The target is a jacalin-type lectin domain-containing protein from Phytophthora.

Target sequence: MQSRAIAFMCQALVTLALVAHNAVALENGVVLSEVFGGPHGDKYSDMELISPGQEVHSVTIRSNERIDGVGLDVTDPAGTKSTFYHGGGGGDSNTLTLGVNEHITGIEVHWGKYYGHTRVKYICFTTSAGNTLSGGSQTDSVGKDTAPEGYQLGGFVGYAGNELDSVGAIWTSIAPVRA

Starting nanobody sequence: QVQLVESGGGSVQAGGSLRLSCAASGNTFFIQVMGWFRQAPGKEREGVAALKVRGGKTYYADSVKGRFTVSLDNAKNTVYLQMNSLKPEDTALYYCAADDIALVDFELRPKDFDYWGQGTQVTVSA

Backbone model:
Amino acid sequence: MQSRAIAFMCQALVTLALVAHNAVALENGVVLSEVFGGPHGDKYSDMELISPGQEVHSVTIRSNERIDGVGLDVTDPAGTKSTFYHGGGGGDSNTLTLGVNEHITGIEVHWGKYYGHTRVKYICFTTSAGNTLSGGSQTDSVGKDTAPEGYQLGGFVGYAGNELDSVGAIWTSIAPVRA
Amino acid sequence: QVQLVESGGGSVQAGGSLRLSCAASGNTFFIQVMGWFRQAPGKEREGVAALKVRGGKTYYADSVKGRFTVSLDNAKNTVYLQMNSLKPEDTALYYCAADDIALVDFELRPKDFDYWGQGTQVTVSA
Repeated sequence: MQSRAIAFMCQALVTLALVAHNAVALENGVVLSEVFGGPHGDKYSDMELISPGQEVHSVTIRSNERIDGVGLDVTDPAGTKSTFYHGGGGGDSNTLTLGVNEHITGIEVHWGKYYGHTRVKYICFTTSAGNTLSGGSQTDSVGKDTAPEGYQLGGFVGYAGNELDSVGAIWTSIAPVRA
Repeated sequence: QVQLVESGGGSVQAGGSLRLSCAASGNTFFIQVMGWFRQAPGKEREGVAALKVRGGKTYYADSVKGRFTVSLDNAKNTVYLQMNSLKPEDTALYYCAADDIALVDFELRPKDFDYWGQGTQVTVSA
């Protein structure tokens, strides 16, 4: 596990990325970040699986020197449980379980070359309570995004295969959105 | 799903200008990148220009840099291609394309775009 100093720095970096969300996307309860990393692997998207108003229970990073995959455990408003997982089964699994009214509101992603292909090398998630989960190895190629007010991490988009090639956040409204 | 409708194609003499428009309709809330591709007779489809909806960063093929300008009207969900100093080799069917993934290290690759228009013909005579 990384030190408290790394977690604190990760949180501070995320809070600066609150600009330029599409107003139309905010009305529908869904906002996408940019996608950080490379275009290798297969395209994936949780866009058809997420539900504004869903409850998010935990986030998982599988990693060692790079990010093998990311996962999110959710329950939709109808009570259906799902795991959104992307990437491979390598690396070590680390999971952050969210508390009552705790939401993931920030993501920081680093990417770089791994065996000649651009891959996600480092991820840090930050919650509304200031908790963090991170994995992998930091690089000089850094991207960050922050959920709009009233939003939380609800899913992922990007490219993946046996490892995580790229990742972007789907921010979903914490409250359900009227049709 | 998402529908893309191009307009503004036509015939011009070399050195002339044209402005293409592409209106997006339907479920456009998640579009993150919009752009232009072209296909000349006997050639493969190639990227021309694109922009990221969030932040407005633009990308151009080397063959059109300095001559073509891509722009977006967010209120109308419409992307434009201003084509100046047109050459006969610009003759092609021009396609509007869009996608819901905007990589930070974006490239103009046809396989990365899920949504396509029907195309508008641009013909540049010598």

All structures and effects on binding described here come from computation, not from experiment.

The first step changes the binder's phenylalanine 29 to proline in CDR1 and leucine 103 to glutamate in CDR3 (numbering runs sequentially along each chain). Predicted binding is greatly reduced. In the starting design, Phe29 rests against target Val24 and Asn28, and Leu103 against target Val35, Gly38 and Pro39. The variant cannot be placed reliably on the target. Either loss of hydrophobic packing could be responsible, and the starting design remains the parent, the best design so far.

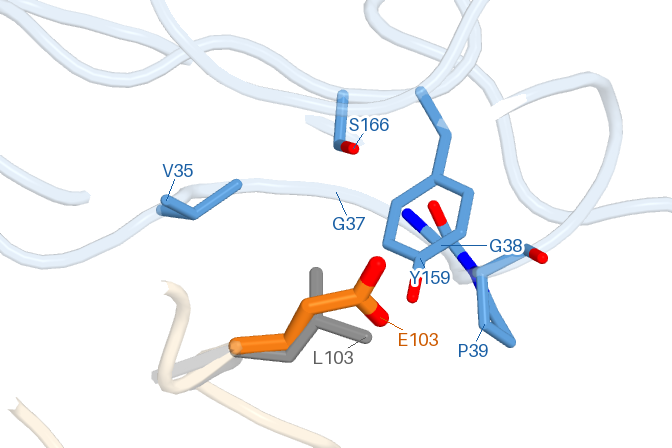
Leucine 103 to glutamate, laid onto the parent's pose near target Val35, Gly38 and Pro39, with the old side chain gray, the new one orange and target residues blue. These views use one predicted model apiece and draw its polar contacts as dashes; the text goes by what most predictions agree on, which may be fewer bonds.

Changing aspartate 105 to asparagine in CDR3 is predicted to weaken binding severely. Asp105 forms a hydrogen bond with target Trp111, whereas the variant has no dependable binding pose. Since the two side chains are nearly the same size, the result suggests that the charged carboxylate, a stronger hydrogen bond acceptor than the amide, matters here.

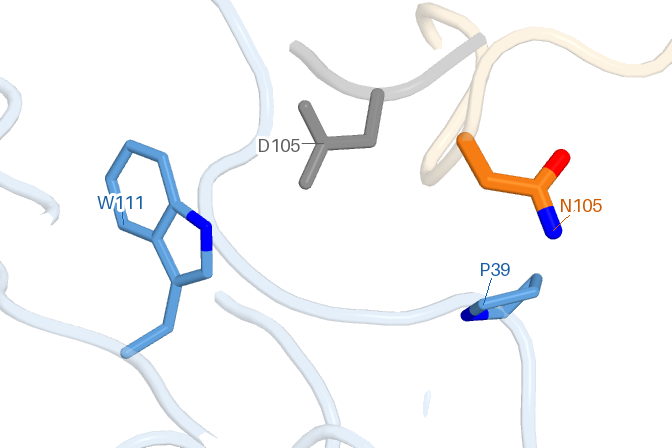
Aspartate 105 to asparagine, laid onto the parent's pose beside target Pro39 and Trp111.

The next step pairs glutamine 32 to leucine in CDR1 with arginine 54 to asparagine in CDR2, and predicted binding is reduced. The new leucine lies against target Leu32, as the glutamine did. Asn54, however, only grazes target Ala20 and Asn22, giving up the arginine's salt bridge to target Asp145 and its hydrogen bond to the backbone of target Leu32. The visible losses are at position 54, but the effects of the two mutations cannot be separated.

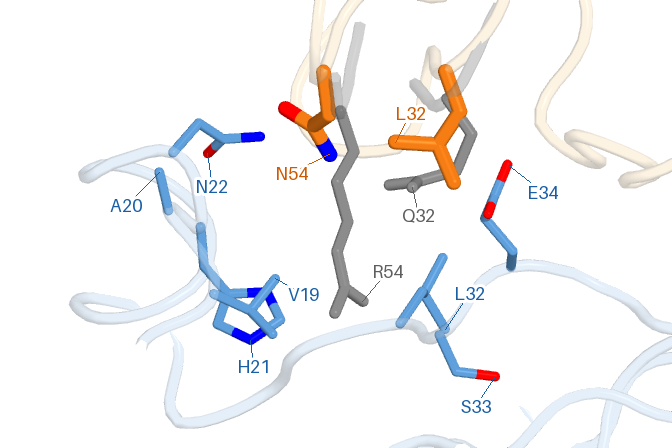
Arginine 54 to asparagine and glutamine 32 to leucine, with target Ala20, Asn22 and Leu32.

With aspartate 99 to glutamate in CDR3, predicted binding is essentially unchanged, and the parent is retained. The longer side chain loses the salt bridge to target Lys43, and binder Asp112 loses its hydrogen bond to target Tyr159. Neither seems indispensable, perhaps because binder Asp114 also offers the lysine a countercharge.

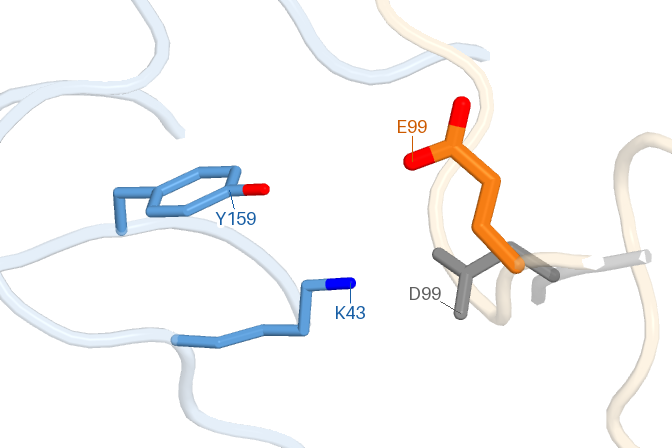
Aspartate 99 to glutamate, beside target Lys43 and Tyr159.

Mutating leucine 103 to aspartate sharply reduces predicted binding. No trustworthy pose emerges to compare with the leucine's packing on target Val35, Gly38 and Pro39. This mutation stands alone, and it agrees with the earlier glutamate variant: a carboxylate probably pays too much to shed its water against this largely nonpolar patch.

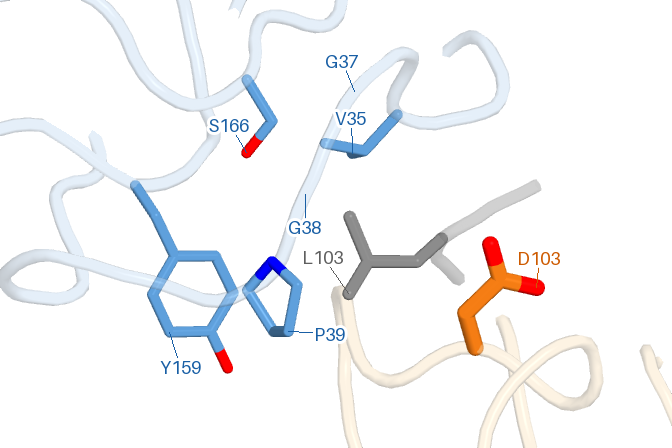
Leucine 103 to aspartate, superimposed on the parent's pose near target Val35, Gly38 and Pro39.

Valine 104 to alanine, in CDR3, is predicted to strengthen binding, and the variant becomes the parent. Alanine keeps the main-chain hydrogen bond with target Val35 and the packing against target Phe36 and Trp111, while the valine's contact with target Glu34 drops away. Elsewhere, binder Lys52 now packs against that glutamate and binder Phe29 reaches target Met47, although binder Arg109 and Asp112 let go of target Pro39 and Tyr159, respectively. A smaller side chain may let the paired backbones settle more comfortably.

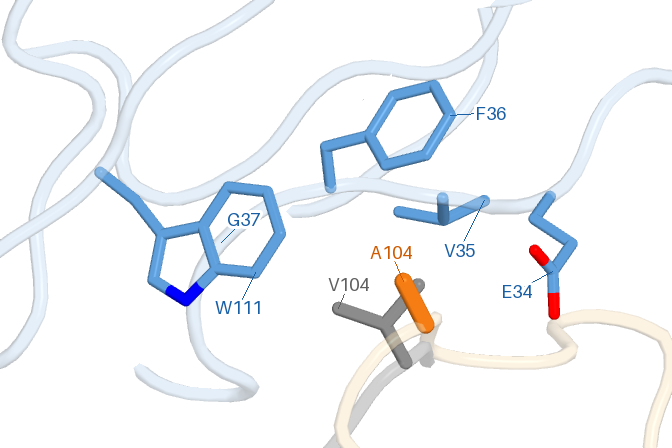
Valine 104 to alanine, among target Glu34, Val35, Phe36 and Trp111.

When phenylalanine 30 to alanine in CDR1 is combined with arginine 54 to methionine, predicted binding falls. Phe30 leans on target Met47, but alanine makes no lasting contact. Methionine lies against target Glu34 and replaces none of the arginine's polar links, which in this parent reach target His21, Asp145 and the Leu32 backbone. The cost could come from either site, and new packing by CDR3 does not make up for it.

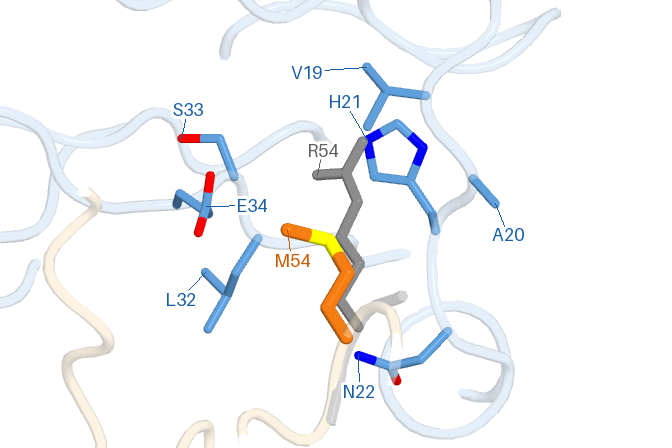
Arginine 54 to methionine, with target His21, Leu32 and Glu34.

Arginine 54 to glutamate, made alone, is predicted to weaken binding greatly. The links to target His21, Leu32 and Asp145 give way to glancing contact with target Leu18, His21 and Asn22. Beyond removing a salt bridge, the mutation brings negative charge toward a surface that already carries Asp145 and Glu34, so repulsion is a plausible cause.

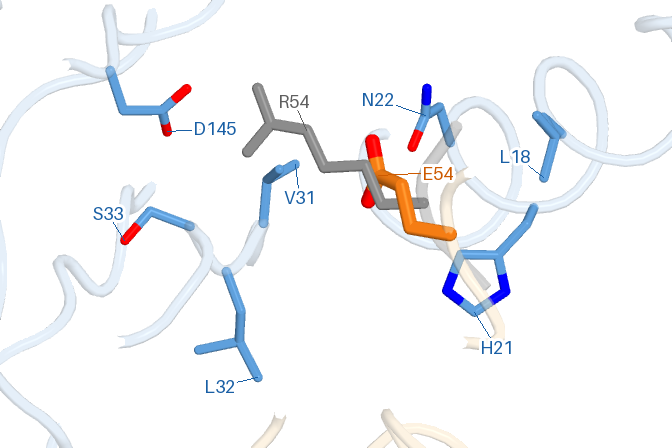
Arginine 54 to glutamate, with target Leu18, His21, Asn22, Leu32 and Asp145.

Two CDR3 mutations follow together, leucine 103 to proline and aspartate 114 to leucine, and predicted binding drops steeply. Proline touches target Gly38, Pro39 and Tyr159 but leaves target Val35, while Leu114 cannot keep the aspartate's salt bridge to target Lys43. The binder shifts, forming main-chain hydrogen bonds with target Gly37 and breaking the one between its own Ala102 and target Val35. Proline's constrained backbone may distort the loop, though the lost charge could also contribute.

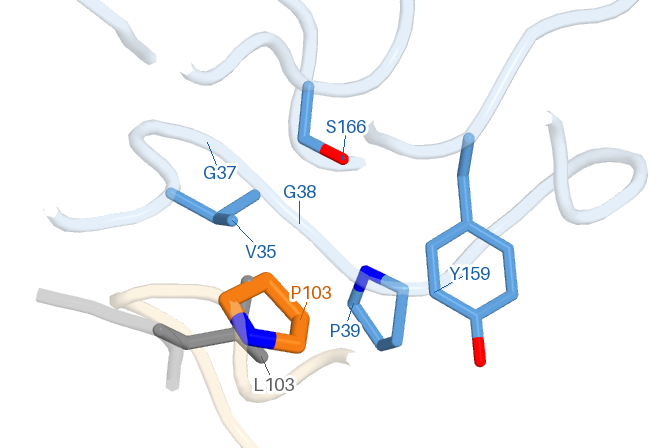
Leucine 103 to proline, near target Val35, Gly37, Pro39 and Tyr159.

Glutamine 32 to arginine, together with valine 53 to tryptophan in CDR2, leaves predicted binding much reduced. Arg32 still meets target Leu32, and Trp53 finds no stable partner where valine had brushed target Asn22. The losses appear elsewhere: binder Arg54 parts from target Asp145, and binder Ala102 loses its backbone bond to target Val35. One or both of the bulkier residues may disturb how the neighboring loops sit.

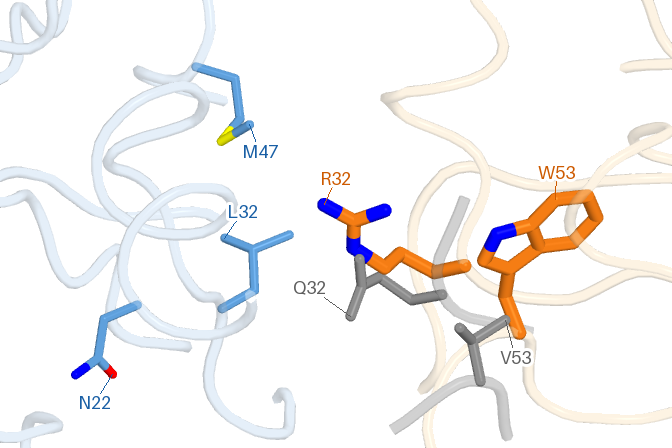
Glutamine 32 to arginine and valine 53 to tryptophan, with target Asn22, Leu32 and Met47.

In CDR2, lysine 52 to asparagine brings a large loss of predicted binding. The lysine lies along target Glu34 and forms a salt bridge with it. Asparagine still makes a hydrogen bond to the glutamate, but the binder's pose moves. A short, neutral partner appears to be a poor substitute for the reach and positive charge of lysine.

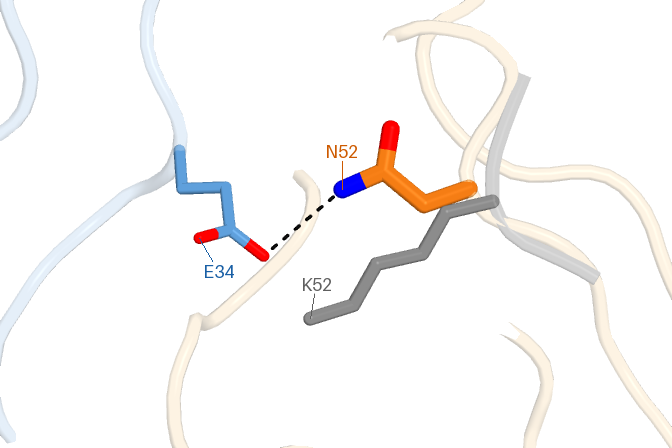
Lysine 52 to asparagine, facing target Glu34.

The next step changes aspartate 100 to isoleucine and aspartate 105 to glutamate, both in CDR3. Predicted binding is improved, and both mutations pass into the parent. Ile100 gives up a salt bridge to target Lys43 and only skims target Leu32 and Ser45, while Glu105 preserves the hydrogen bond and packing with target Trp111. Around them, binder Asp112 gains a backbone hydrogen bond to target Lys43, binder Asp114 packs against the same lysine, and binder Arg109 returns to target Pro39. Neither mutation can be credited alone, but keeping a carboxylate at 105 is consistent with the lesson of the asparagine variant.

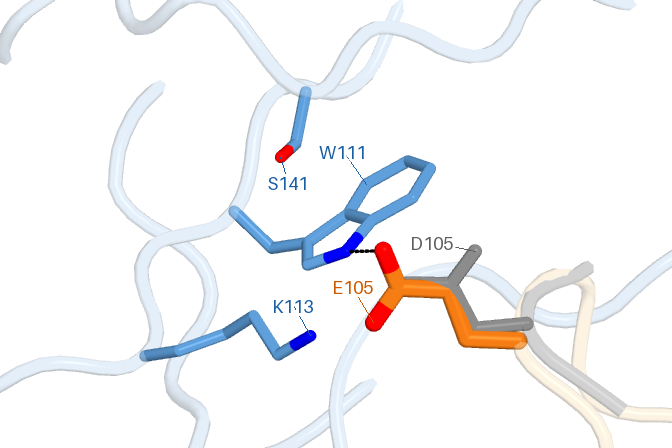
Aspartate 105 to glutamate, with target Trp111, Lys113 and Ser141.

Isoleucine 101 to serine, in CDR3, leaves predicted binding about where it was and is not carried forward. Isoleucine nestles among target Val35, Lys43, Gly158 and Tyr159, whereas serine hardly reaches the first two. New contacts from binder Phe30 to target Glu48 and from binder Ala104 to target Glu34 may compensate, but the contacts do not clearly explain why so much packing is dispensable.

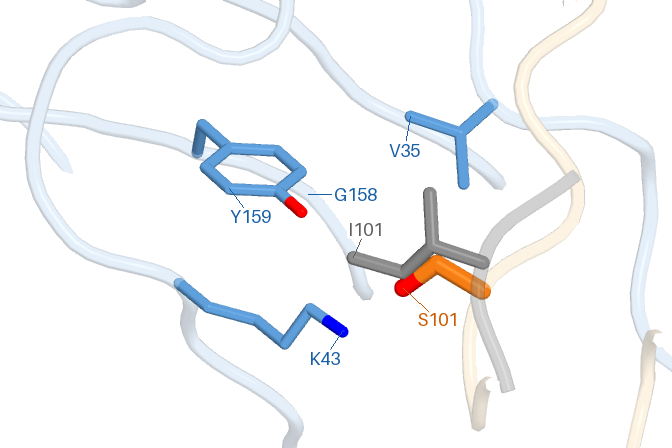
Isoleucine 101 to serine, among target Val35, Lys43, Gly158 and Tyr159.

Farther along CDR3, aspartate 112 to leucine improves predicted binding and joins the parent. The hydrogen bond to target Lys43 survives, as it uses the binder's backbone, and the leucine adds packing against target Pro39. Binder Glu107 also takes over from Arg109 on that proline. A hydrophobic side chain probably suits the nonpolar proline ring better than a carboxylate that had no steady target partner in the previous parent.

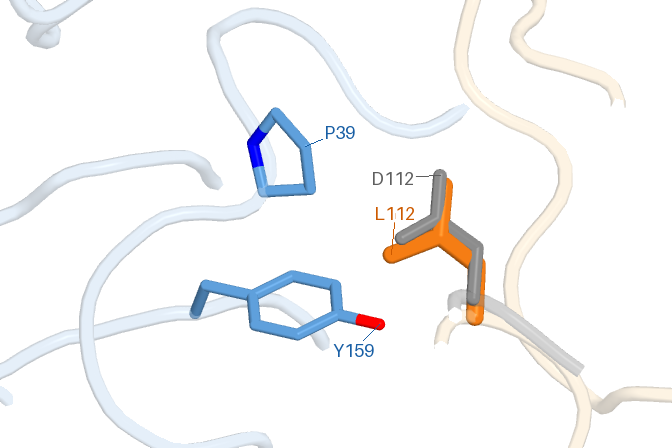
Aspartate 112 to leucine, beside target Pro39 and Tyr159.

After phenylalanine 29 to tryptophan, predicted binding is effectively the same, so the parent keeps phenylalanine. Phe29 here contacts target Asn28 and Val30, and the larger indole extends to target Val24, Ala25 and Met47 as well. Covering more of this surface evidently need not bring a predicted gain.

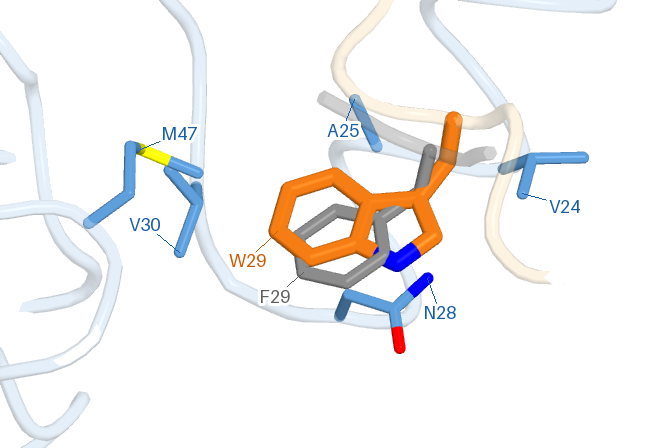
Phenylalanine 29 to tryptophan, with target Val24, Ala25, Asn28, Val30 and Met47.

Aspartate 99 to tryptophan is predicted to weaken binding. The salt bridge to target Lys43 is traded for a hydrogen bond to target Tyr159, and binder Ile101 gains contacts with target Val157 and Tyr159. Meanwhile, binder Gln32 and Arg54 both release target Leu32, and the arginine loses target Asp145. Because glutamate at 99 lost the same salt bridge without penalty, the likelier cause is the bulk of the ring or the removal of negative charge altogether.

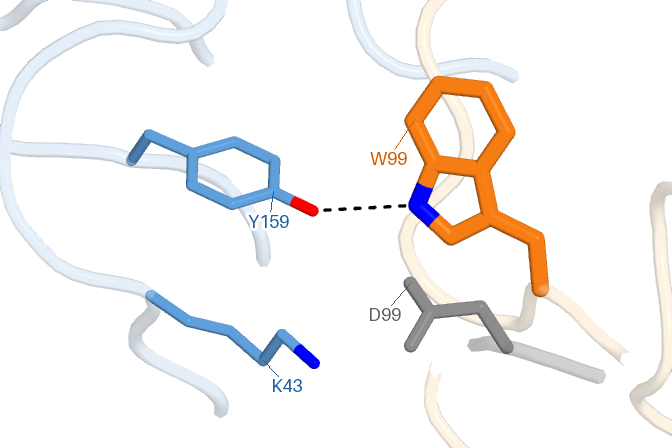
Aspartate 99 to tryptophan, beside target Lys43 and Tyr159.

Changing arginine 54 to serine makes no appreciable difference to predicted binding, and the parent stands. Serine only lightly touches target His21, forfeiting the bonds to target Asp145 and the Leu32 backbone, while binder Leu112 gains packing on target Tyr159. The arginine's bonds thus seem dispensable, at least in this parent. That favors repulsion as the explanation for glutamate at 54, and cautions against blaming this position alone for the paired steps with asparagine and methionine.

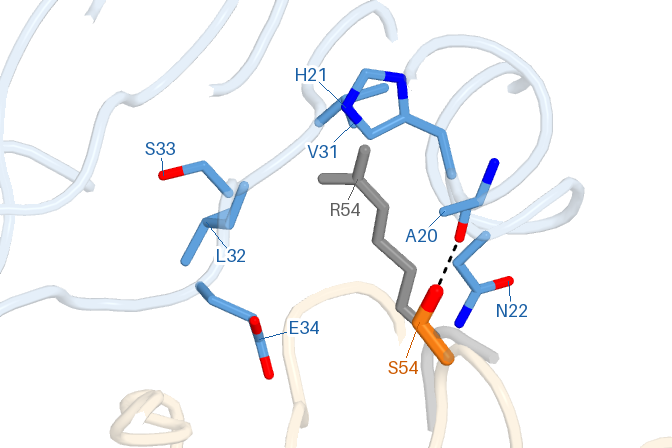
Arginine 54 to serine, with target His21, Asn22, Leu32 and Glu34.

The best design overall carries valine 104 to alanine, aspartate 100 to isoleucine, aspartate 105 to glutamate and aspartate 112 to leucine, all in CDR3. Its predicted binding is greatly improved over the start, and its interface is modelled with confidence.

Final nanobody sequence: QVQLVESGGGSVQAGGSLRLSCAASGNTFFIQVMGWFRQAPGKEREGVAALKVRGGKTYYADSVKGRFTVSLDNAKNTVYLQMNSLKPEDTALYYCAADIIALAEFELRPKLFDYWGQGTQVTVSA

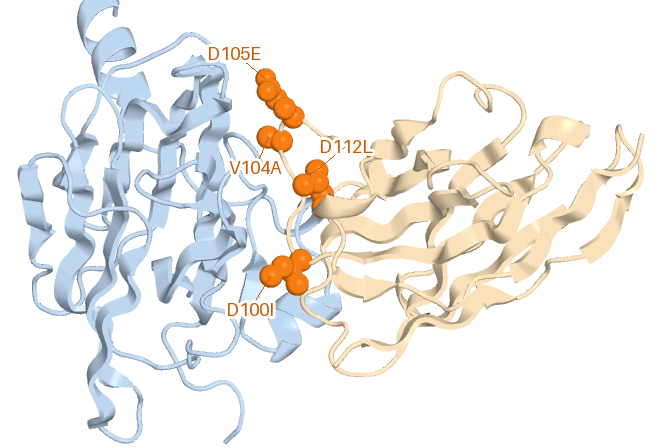
The whole final complex, with the target pale blue, the binder pale orange and the side chains that differ from the start as orange spheres.

Against this target, the predictions favor a CDR3 whose backbone pairs with target Val35 through binder positions 102 and 104, with a small side chain such as alanine at 104. They favor hydrophobic residues around target Pro39, supplied by leucines at 103 and 112, and a carboxylate at 105 facing target Trp111. In CDR2, they favor a long, positive side chain at 52 opposite target Glu34. Binder Asp99 and Asp114 remain as partners for target Lys43, though not every nearby acid is needed, since isoleucine serves at 100 alongside glutamate at 105. The CDR1 phenylalanines at 29 and 30 cover target Asn28, Val30 and Met47, with no predicted benefit from a larger ring at 29.

The predictions disfavor negative charge at binder positions 103 and 54, a neutral amide at 52 or 105, and tryptophan at 99. Proline at 29 or 103 and added bulk at 32 and 53 are also suspect, although they appear only in paired mutations. Positions 54 and 101 each tolerate serine despite the contacts they lose, so a residue's importance to predicted binding is better judged by changing it than by how well connected it looks.